The target is a ubiquitin-like domain-containing protein from Stramenopiles.

Target sequence: MADDIPNDASNGEDKKKSEAITIRVKDQSGEETFFKVKPNTKMEKIFSAYAQRKGVPVSALRFLLDGTRISGDQTPKMLELEDQDQIDCALEQVGGNAI

Starting nanobody, numbered sequentially along the chain: QVQLVETGGGLVQPGGSLRLSCTASGFTVSSYAMHWVRQAPGKGLEWLSSILPEDGLESYADSVKGRFTISRDNAKNTLYLQMNSLQPDDTAVYFCARSKDYSSIGGFDYWGQGTQVTVSS

Backbone model:
Amino acid sequence: MADDIPNDASNGEDKKKSEAITIRVKDQSGEETFFKVKPNTKMEKIFSAYAQRKGVPVSALRFLLDGTRISGDQTPKMLELEDQDQIDCALEQVGGNAI
Amino acid sequence: QVQLVETGGGLVQPGGSLRLSCTASGFTVSSYAMHWVRQAPGKGLEWLSSILPEDGLESYADSVKGRFTISRDNAKNTLYLQMNSLQPDDTAVYFCARSKDYSSIGGFDYWGQGTQVTVSS
């Protein structure tokens, strides 16, 4: 559109550190989905989006960062997520249908 | 009255770029989840990217992450897909689609007619 100025020319103390990062959500089959998230986005939004894409309720899924369950109330900033960090998604079910 | 119309497809050389547009009528794009999906010749539908209502959370399939960028312009009621570093296997018909909230492809309620992208020397 109007593009006379590179937006990154704003050189006050507006660093790009608060820009979105890309995180990976990997399921048990190894399939990855990538989310571009801002530091203050609640993880609930990512979890809900992921579950809906898989056609299951979010309550059927568990999300893990480095083996530790994480909560939808947390944000990338709270979790200290960095670009390309991986979140693992596993099923809650035992012996039932898989995603 | 809901309509989605894709434009911007065409023939491009490997390594090239294209920007697809999806103009919406009958609803406000920022109020719905909006999606890009493609179908290569003889293949099924492949989800590529979504942008969620309001805060605009973006998601990408592995096949396009880092090369494709979804965006929207609420003033023009238009969804975009910027495609960079195009390769021959990106050749497909590209569709935009809508869903009320978060959804899989089966839950997309309105689709455009599609625009052809061909990557070939």

Every structure and change in binding described here is computed rather than measured.

Is p.Asp101Gln with p.Tyr102Thr a predicted upgrade? In the binder's CDR3 loop, Asp101 grazes target Gln52, while Tyr102 rests against the target helix at Ser48, Ala49 and Gln52 and makes a backbone hydrogen bond to Gln52.

Result: No, a downgrade, so the starting design remains the parent sequence. Neither new residue keeps a steady contact, and the pose shifts. Losing the ring's broad contact with the helix may contribute.

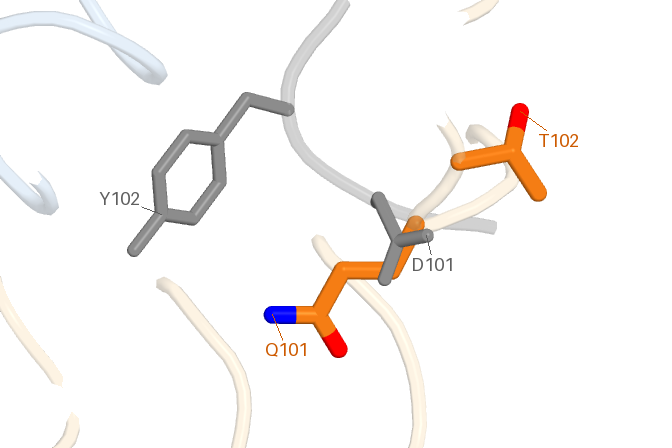
Substitutions p.Tyr102Thr and p.Asp101Gln, with the old binder overlaid on the new pose: old side chains are gray, new ones orange, and target residues blue, though none is near enough to appear here. Throughout, dashed lines are the polar contacts of just the one model drawn; only those that persist from model to model count as bonds in the text.

Up, down, or flat: how does p.Glu58Lys with p.Ser104Arg affect predicted binding? Glu58, in CDR2, meets target Lys36 through packing, a salt bridge and a backbone hydrogen bond. Ser104 bonds backbone to backbone with target Gln52 and leans on Arg53.

Result: Down, sharply. The variant has no reliable pose. Both substitutions put positive charge beside positive target residues, so repulsion is a plausible cause.

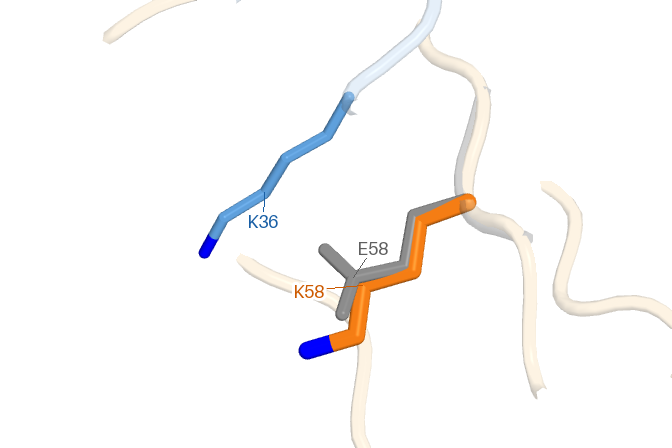
Substitution p.Glu58Lys beside target Lys36, with the variant overlaid on the earlier pose.

Is the variant with p.Asp101Glu and p.Ser103Trp predicted to bind more tightly than the parent sequence? Both old residues brush target Gln52, and Ser103 also brushes Arg53.

Result: Yes, it is predicted to bind more tightly, and both substitutions carry forward. Trp103 settles against target Gln52, while Glu101 still only grazes it. The large indole surface may supply the gain, although neighbouring Tyr102 loses most of its contact and neither substitution is tested alone.

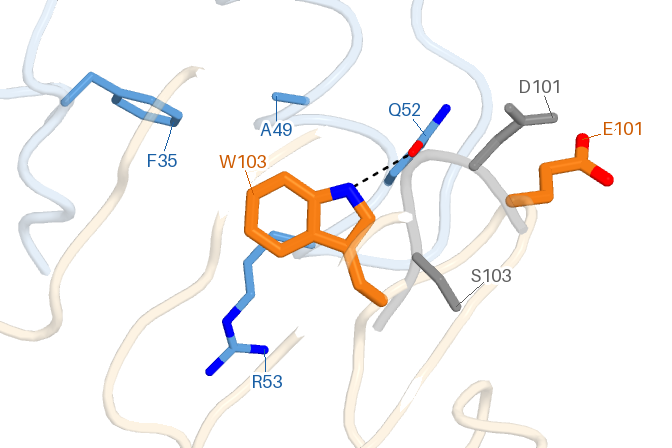
Substitutions p.Ser103Trp and p.Asp101Glu with target Phe35, Ala49, Gln52 and Arg53.

Is p.Tyr102Ile with p.Ser104Tyr an upgrade in the prediction? Binder Tyr102 now just skims target Gln52, and Ser104 shares a backbone hydrogen bond with that residue.

Result: No, a large downgrade. No convincing binding arrangement emerges. A bulky ring at 104 may crowd the end of the target helix, and branched isoleucine may also disturb the loop.

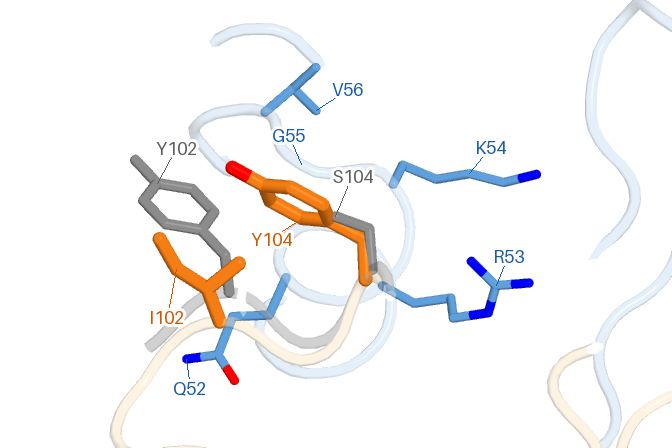
Substitutions p.Ser104Tyr and p.Tyr102Ile with the target stretch from Gln52 to Val56.

Up, down, or flat: where does p.Leu52Ala with p.Tyr102Phe take predicted binding? Leu52, in the binder's CDR2, lightly touches target Ala49, as Tyr102 does target Gln52.

Result: Down. Binder Ala52 has no lasting contact, and Phe102 keeps only a light touch on target Gln52. Trimming the leucine or removing the hydroxyl could matter, but such faint contacts explain little.

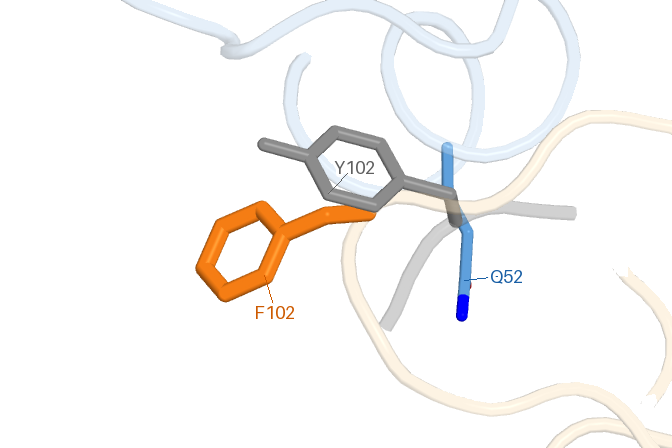
Substitution p.Tyr102Phe near target Gln52, with the old binder overlaid on the new pose.

Is the variant with p.Leu57Asp and p.Ser104Phe expected to bind more tightly than the parent sequence? Leu57, in CDR2, nestles against target Phe35, Val37 and Ile46. Ser104 has its backbone bond to target Gln52.

Result: No; predicted binding is much weaker, and the binder cannot be placed with confidence. Burying a charge in a hydrophobic patch is usually costly, and a ring at 104 may again be too bulky.

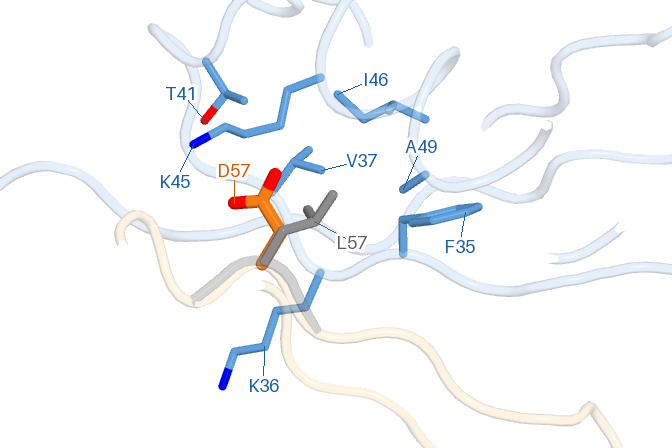
Substitution p.Leu57Asp overlaid on the earlier pose, among target residues including Phe35, Val37 and Ile46.

Is p.Glu58Tyr with p.Trp103Gln a computed upgrade? Binder Glu58 lies against target Lys36 and bonds to its backbone, while Trp103 covers target Gln52.

Result: No, a steep downgrade, with no dependable pose. Removing the negative charge beside Lys36 is one possible cause, but it cannot be separated from the loss of the tryptophan.

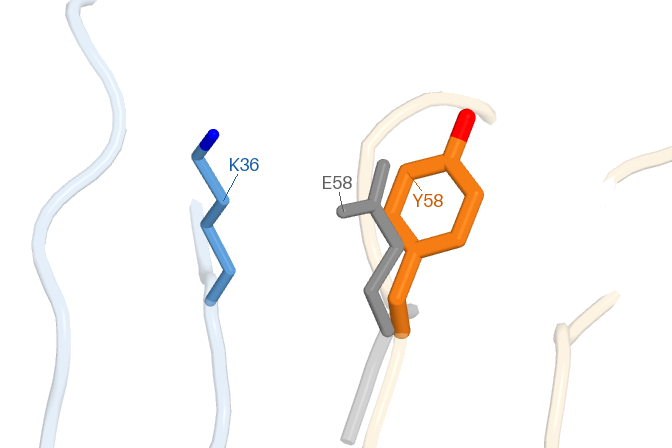
Substitution p.Glu58Tyr with target Lys36.

Up, down, or flat: what does p.Leu57Asp with p.Trp103Tyr do to modelled binding? Leu57 occupies the target's Phe35, Val37 and Ile46 patch, and Trp103 rests on target Gln52.

Result: Down, by a wide margin. The pose is again uncertain. Asp57 has now fared badly with two different partners, which points toward charge on the hydrophobic patch as the shared problem.

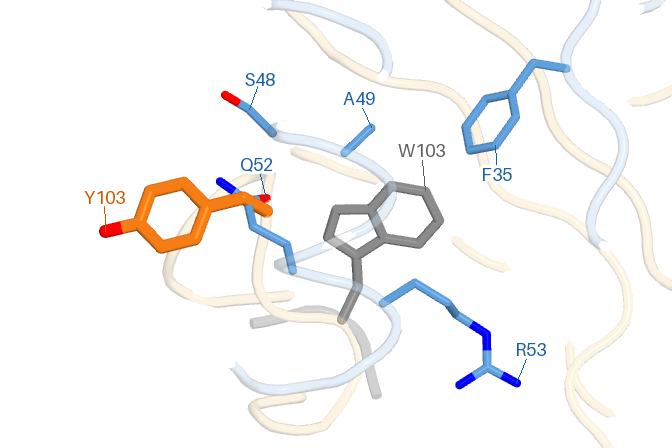
Substitution p.Trp103Tyr overlaid on the earlier pose, with target Phe35, Ser48, Ala49, Gln52 and Arg53.

Is the variant with p.Tyr102Met and p.Trp103Gly predicted to bind more tightly than the parent sequence? Binder Tyr102 has only a glancing contact with target Gln52, whereas Trp103 presses against it.

Result: Yes, predicted binding is tighter, and this becomes the parent sequence. Met102 fits against target Ala49, Gln52 and Arg53 and makes a backbone hydrogen bond to Gln52. Binder Gly103 skims Gln52 and Arg53, and Glu101 gains a hydrogen bond to Gln52. Flexible, nonpolar methionine probably follows the helix surface well, perhaps helped by the room the tryptophan leaves.

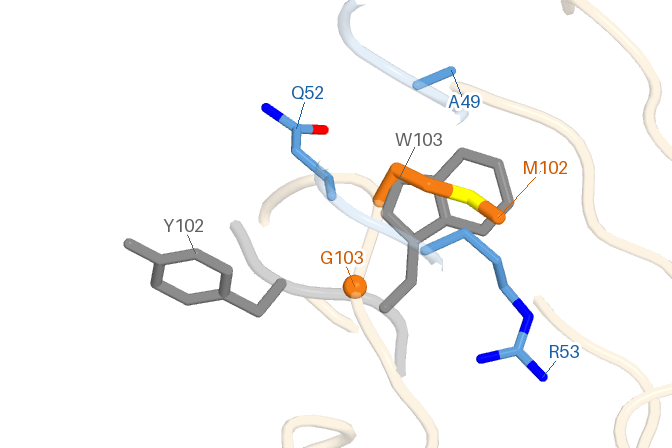
Substitutions p.Tyr102Met and p.Trp103Gly with target Ala49, Gln52 and Arg53, the old binder overlaid on the new pose.

Is p.Val29Ile with p.Met102Asn a predicted upgrade? Val29, in CDR1, has no regular contact with the target, while Met102 spans target Ala49, Gln52 and Arg53.

Result: No, a major downgrade. Neither new residue holds a contact, and binder Glu101 loses its hydrogen bond, although binder Leu52 now meets target Ala49. Asparagine is probably too short and polar to replace methionine here.

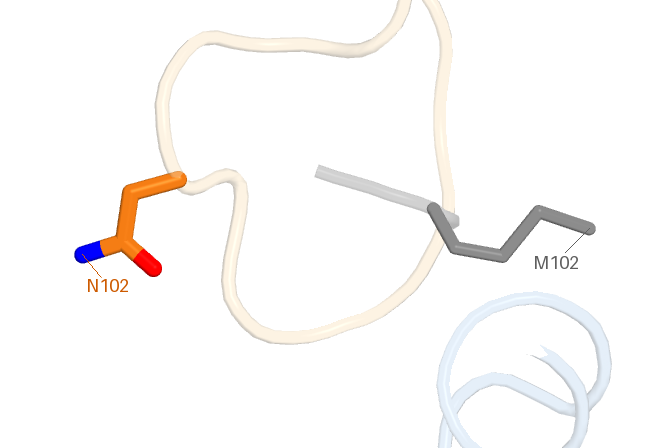
Substitution p.Met102Asn, with the old binder overlaid on the new pose and no target residue near enough to draw.

Up, down, or flat: how does p.Glu101Gly with p.Ser104Pro change computed binding? Binder Glu101 hydrogen bonds to target Gln52, and Ser104 lightly touches Gln52 and Arg53.

Result: Down, a long way. Pro104 sits against target Arg53, but Gly101 makes no steady contact and Met102 loses its packing with target Ala49 and Arg53. Glycine may loosen the loop, or proline may bend it unfavorably in this sequence; this variant cannot distinguish the two.

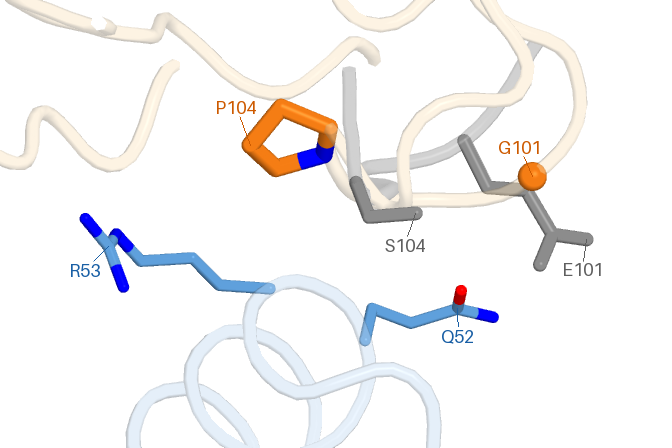
Substitutions p.Ser104Pro and p.Glu101Gly with target Gln52 and Arg53.

Is the variant with p.Asp55Tyr and p.Leu57Glu expected to bind more tightly than the parent sequence? In CDR2, Asp55 forms a salt bridge with target Lys45, and Leu57 contacts target Phe35, Lys45 and Ile46.

Result: No; predicted binding is far weaker, and no trustworthy pose is found. The pair removes the lysine's charge partner and puts an acid on the hydrophobic patch, both likely to be costly.

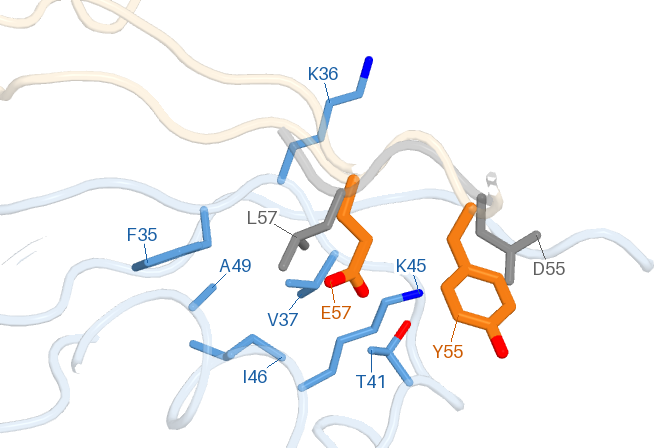
Substitutions p.Leu57Glu and p.Asp55Tyr overlaid on the earlier pose, with target residues including Phe35, Lys45 and Ile46.

Is p.Gly103Ser with p.Ser104Pro an upgrade in the prediction? Both old CDR3 residues make only faint contact with target Gln52 and Arg53.

Result: Yes, an upgrade, and both substitutions join the parent sequence. Pro104 tucks against target Arg53 and Gly55, while Ser103 stays peripheral and Met102 gives up its backbone hydrogen bond. Proline's compact ring may suit the end of the helix. Its earlier poor showing came with glycines at 101 and 103, suggesting that its neighbours matter.

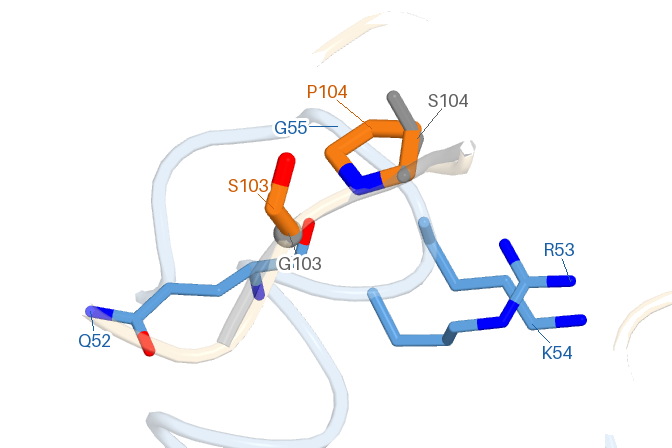
Substitutions p.Ser104Pro and p.Gly103Ser with target Gln52 through Gly55, the old binder overlaid on the new pose.

Up, down, or flat: how does p.Gly56Val with p.Glu58Asp affect predicted binding? Binder Gly56 has no steady target contact, while Glu58 lies along target Lys36 and bonds to its backbone.

Result: Down. Asp58 keeps the backbone bond but not the packing, and Val56 grazes target Lys45. Binder Leu57 gains contact with target Val37 and Ala49, but Asp55 loses its salt bridge and framework Lys65 its hydrogen bond to target Gln84. The shorter acid may reach Lys36 less well, and valine may reshape CDR2.

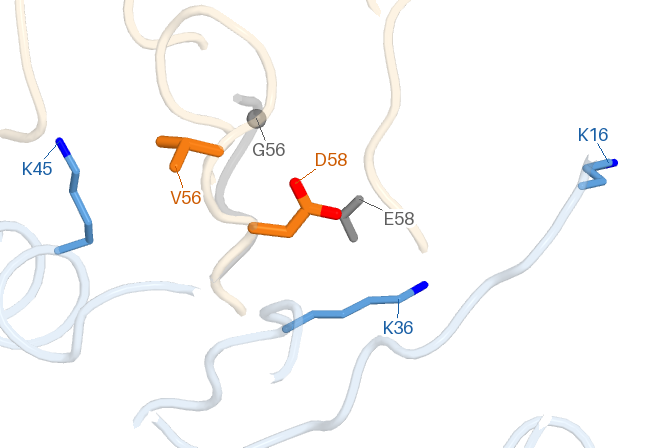
Substitutions p.Glu58Asp and p.Gly56Val with target Lys16, Lys36 and Lys45.

Is the variant with p.Leu57Tyr and p.Glu58Asp modelled to bind more tightly than the parent sequence? Leu57 sits against target Phe35, Lys45 and Ile46, next to Glu58's contact with target Lys36.

Result: No; modelled binding is much weaker, with no reliable placement. Tyrosine may be too large for the leucine's site, adding to any cost of shortening Glu58.

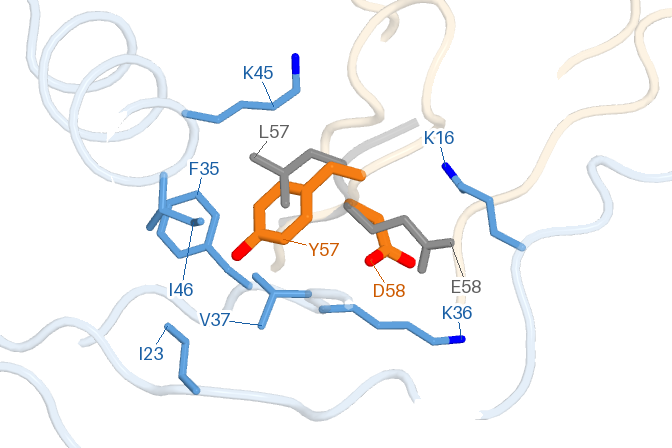
Substitutions p.Leu57Tyr and p.Glu58Asp overlaid on the earlier pose, with target residues including Phe35, Lys36, Lys45 and Ile46.

Is p.Met102Gly with p.Pro104Ser a computed upgrade? Met102 covers target Ala49, Gln52 and Arg53, and Pro104 meets target Arg53 and Gly55.

Result: No, a large downgrade. Gly102 holds no contact and Ser104 merely brushes target Gln52. Binder Leu57 picks up target Val37, and Glu58 forms a salt bridge with target Lys36, but these apparently cannot offset the lost CDR3 packing.

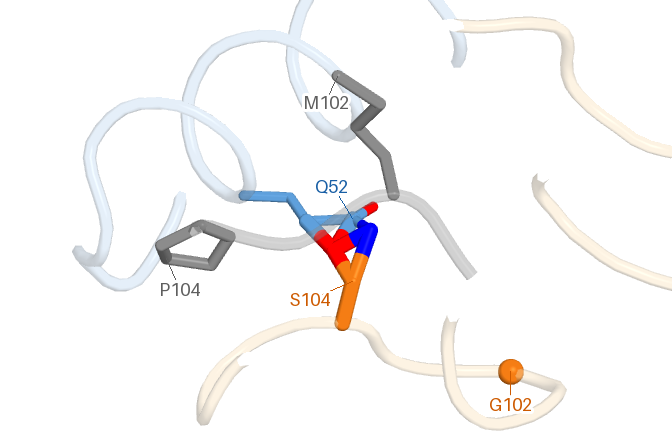
Substitutions p.Pro104Ser and p.Met102Gly near target Gln52, with the old binder overlaid on the new pose.

Up, down, or flat: where does p.Asp55Glu with p.Met102Thr take predicted binding? Asp55 both packs and forms a salt bridge with target Lys45, while Met102 lies across target Ala49, Gln52 and Arg53.

Result: Down, heavily. Glu55 keeps the salt bridge without the packing, and Thr102 touches the same target residues as methionine. Threonine may fit less snugly, but the contacts do not explain so large a drop.

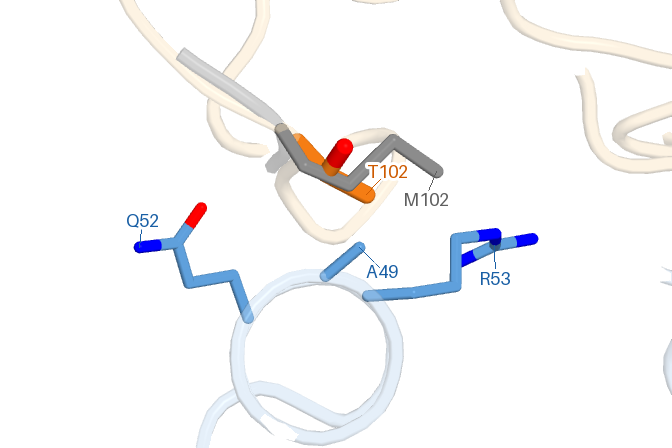
Substitution p.Met102Thr with target Ala49, Gln52 and Arg53.

The best design overall is the variant that introduced p.Gly103Ser with p.Ser104Pro. It differs from the start by p.Asp101Glu, p.Tyr102Met and p.Ser104Pro, position 103 having returned to serine. Its predicted binding is far better than the starting design's, and its interface is modelled with confidence.

Final sequence: QVQLVETGGGLVQPGGSLRLSCTASGFTVSSYAMHWVRQAPGKGLEWLSSILPEDGLESYADSVKGRFTISRDNAKNTLYLQMNSLQPDDTAVYFCARSKEMSPIGGFDYWGQGTQVTVSS

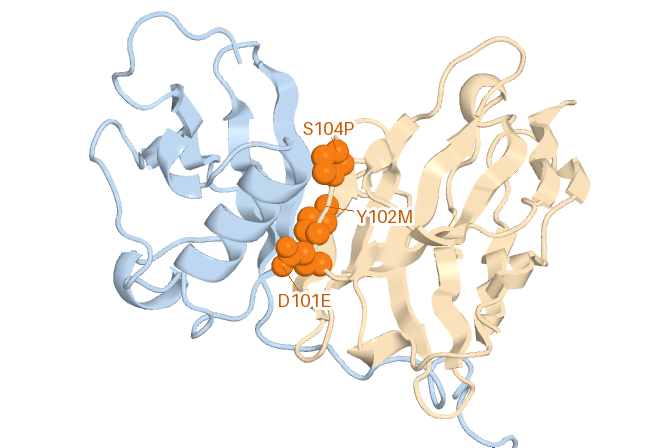
The final complex, with the target pale blue, the binder pale orange and side chains that differ from the start as orange spheres.

The predictions favor a binder that holds two neighbouring parts of this target, though paired substitutions leave each individual preference an inference. Along the target strand and the adjoining helix, they favor keeping CDR2 intact: a short acid at 55 for target Lys45, leucine at 57 for Phe35 and Ile46, and glutamate at 58 beside Lys36. Framework Trp47, Tyr60, Asp62 and Lys65, along with CDR2 Ser59, extend the interface over target Thr33 to Phe35, but are never varied.

Toward the end of the helix, the predictions favor binder glutamate at 101 against target Gln52, flexible nonpolar methionine at 102 across Ala49, Gln52 and Arg53, and, in that setting, proline at 104 against Arg53 and Gly55. Binder position 103 can stay small. They disfavor variants with an acid or aromatic ring at 57, a replacement for glutamate at 58, glycine at 101, glycine or a short polar side chain at 102, or a bulky residue at 104.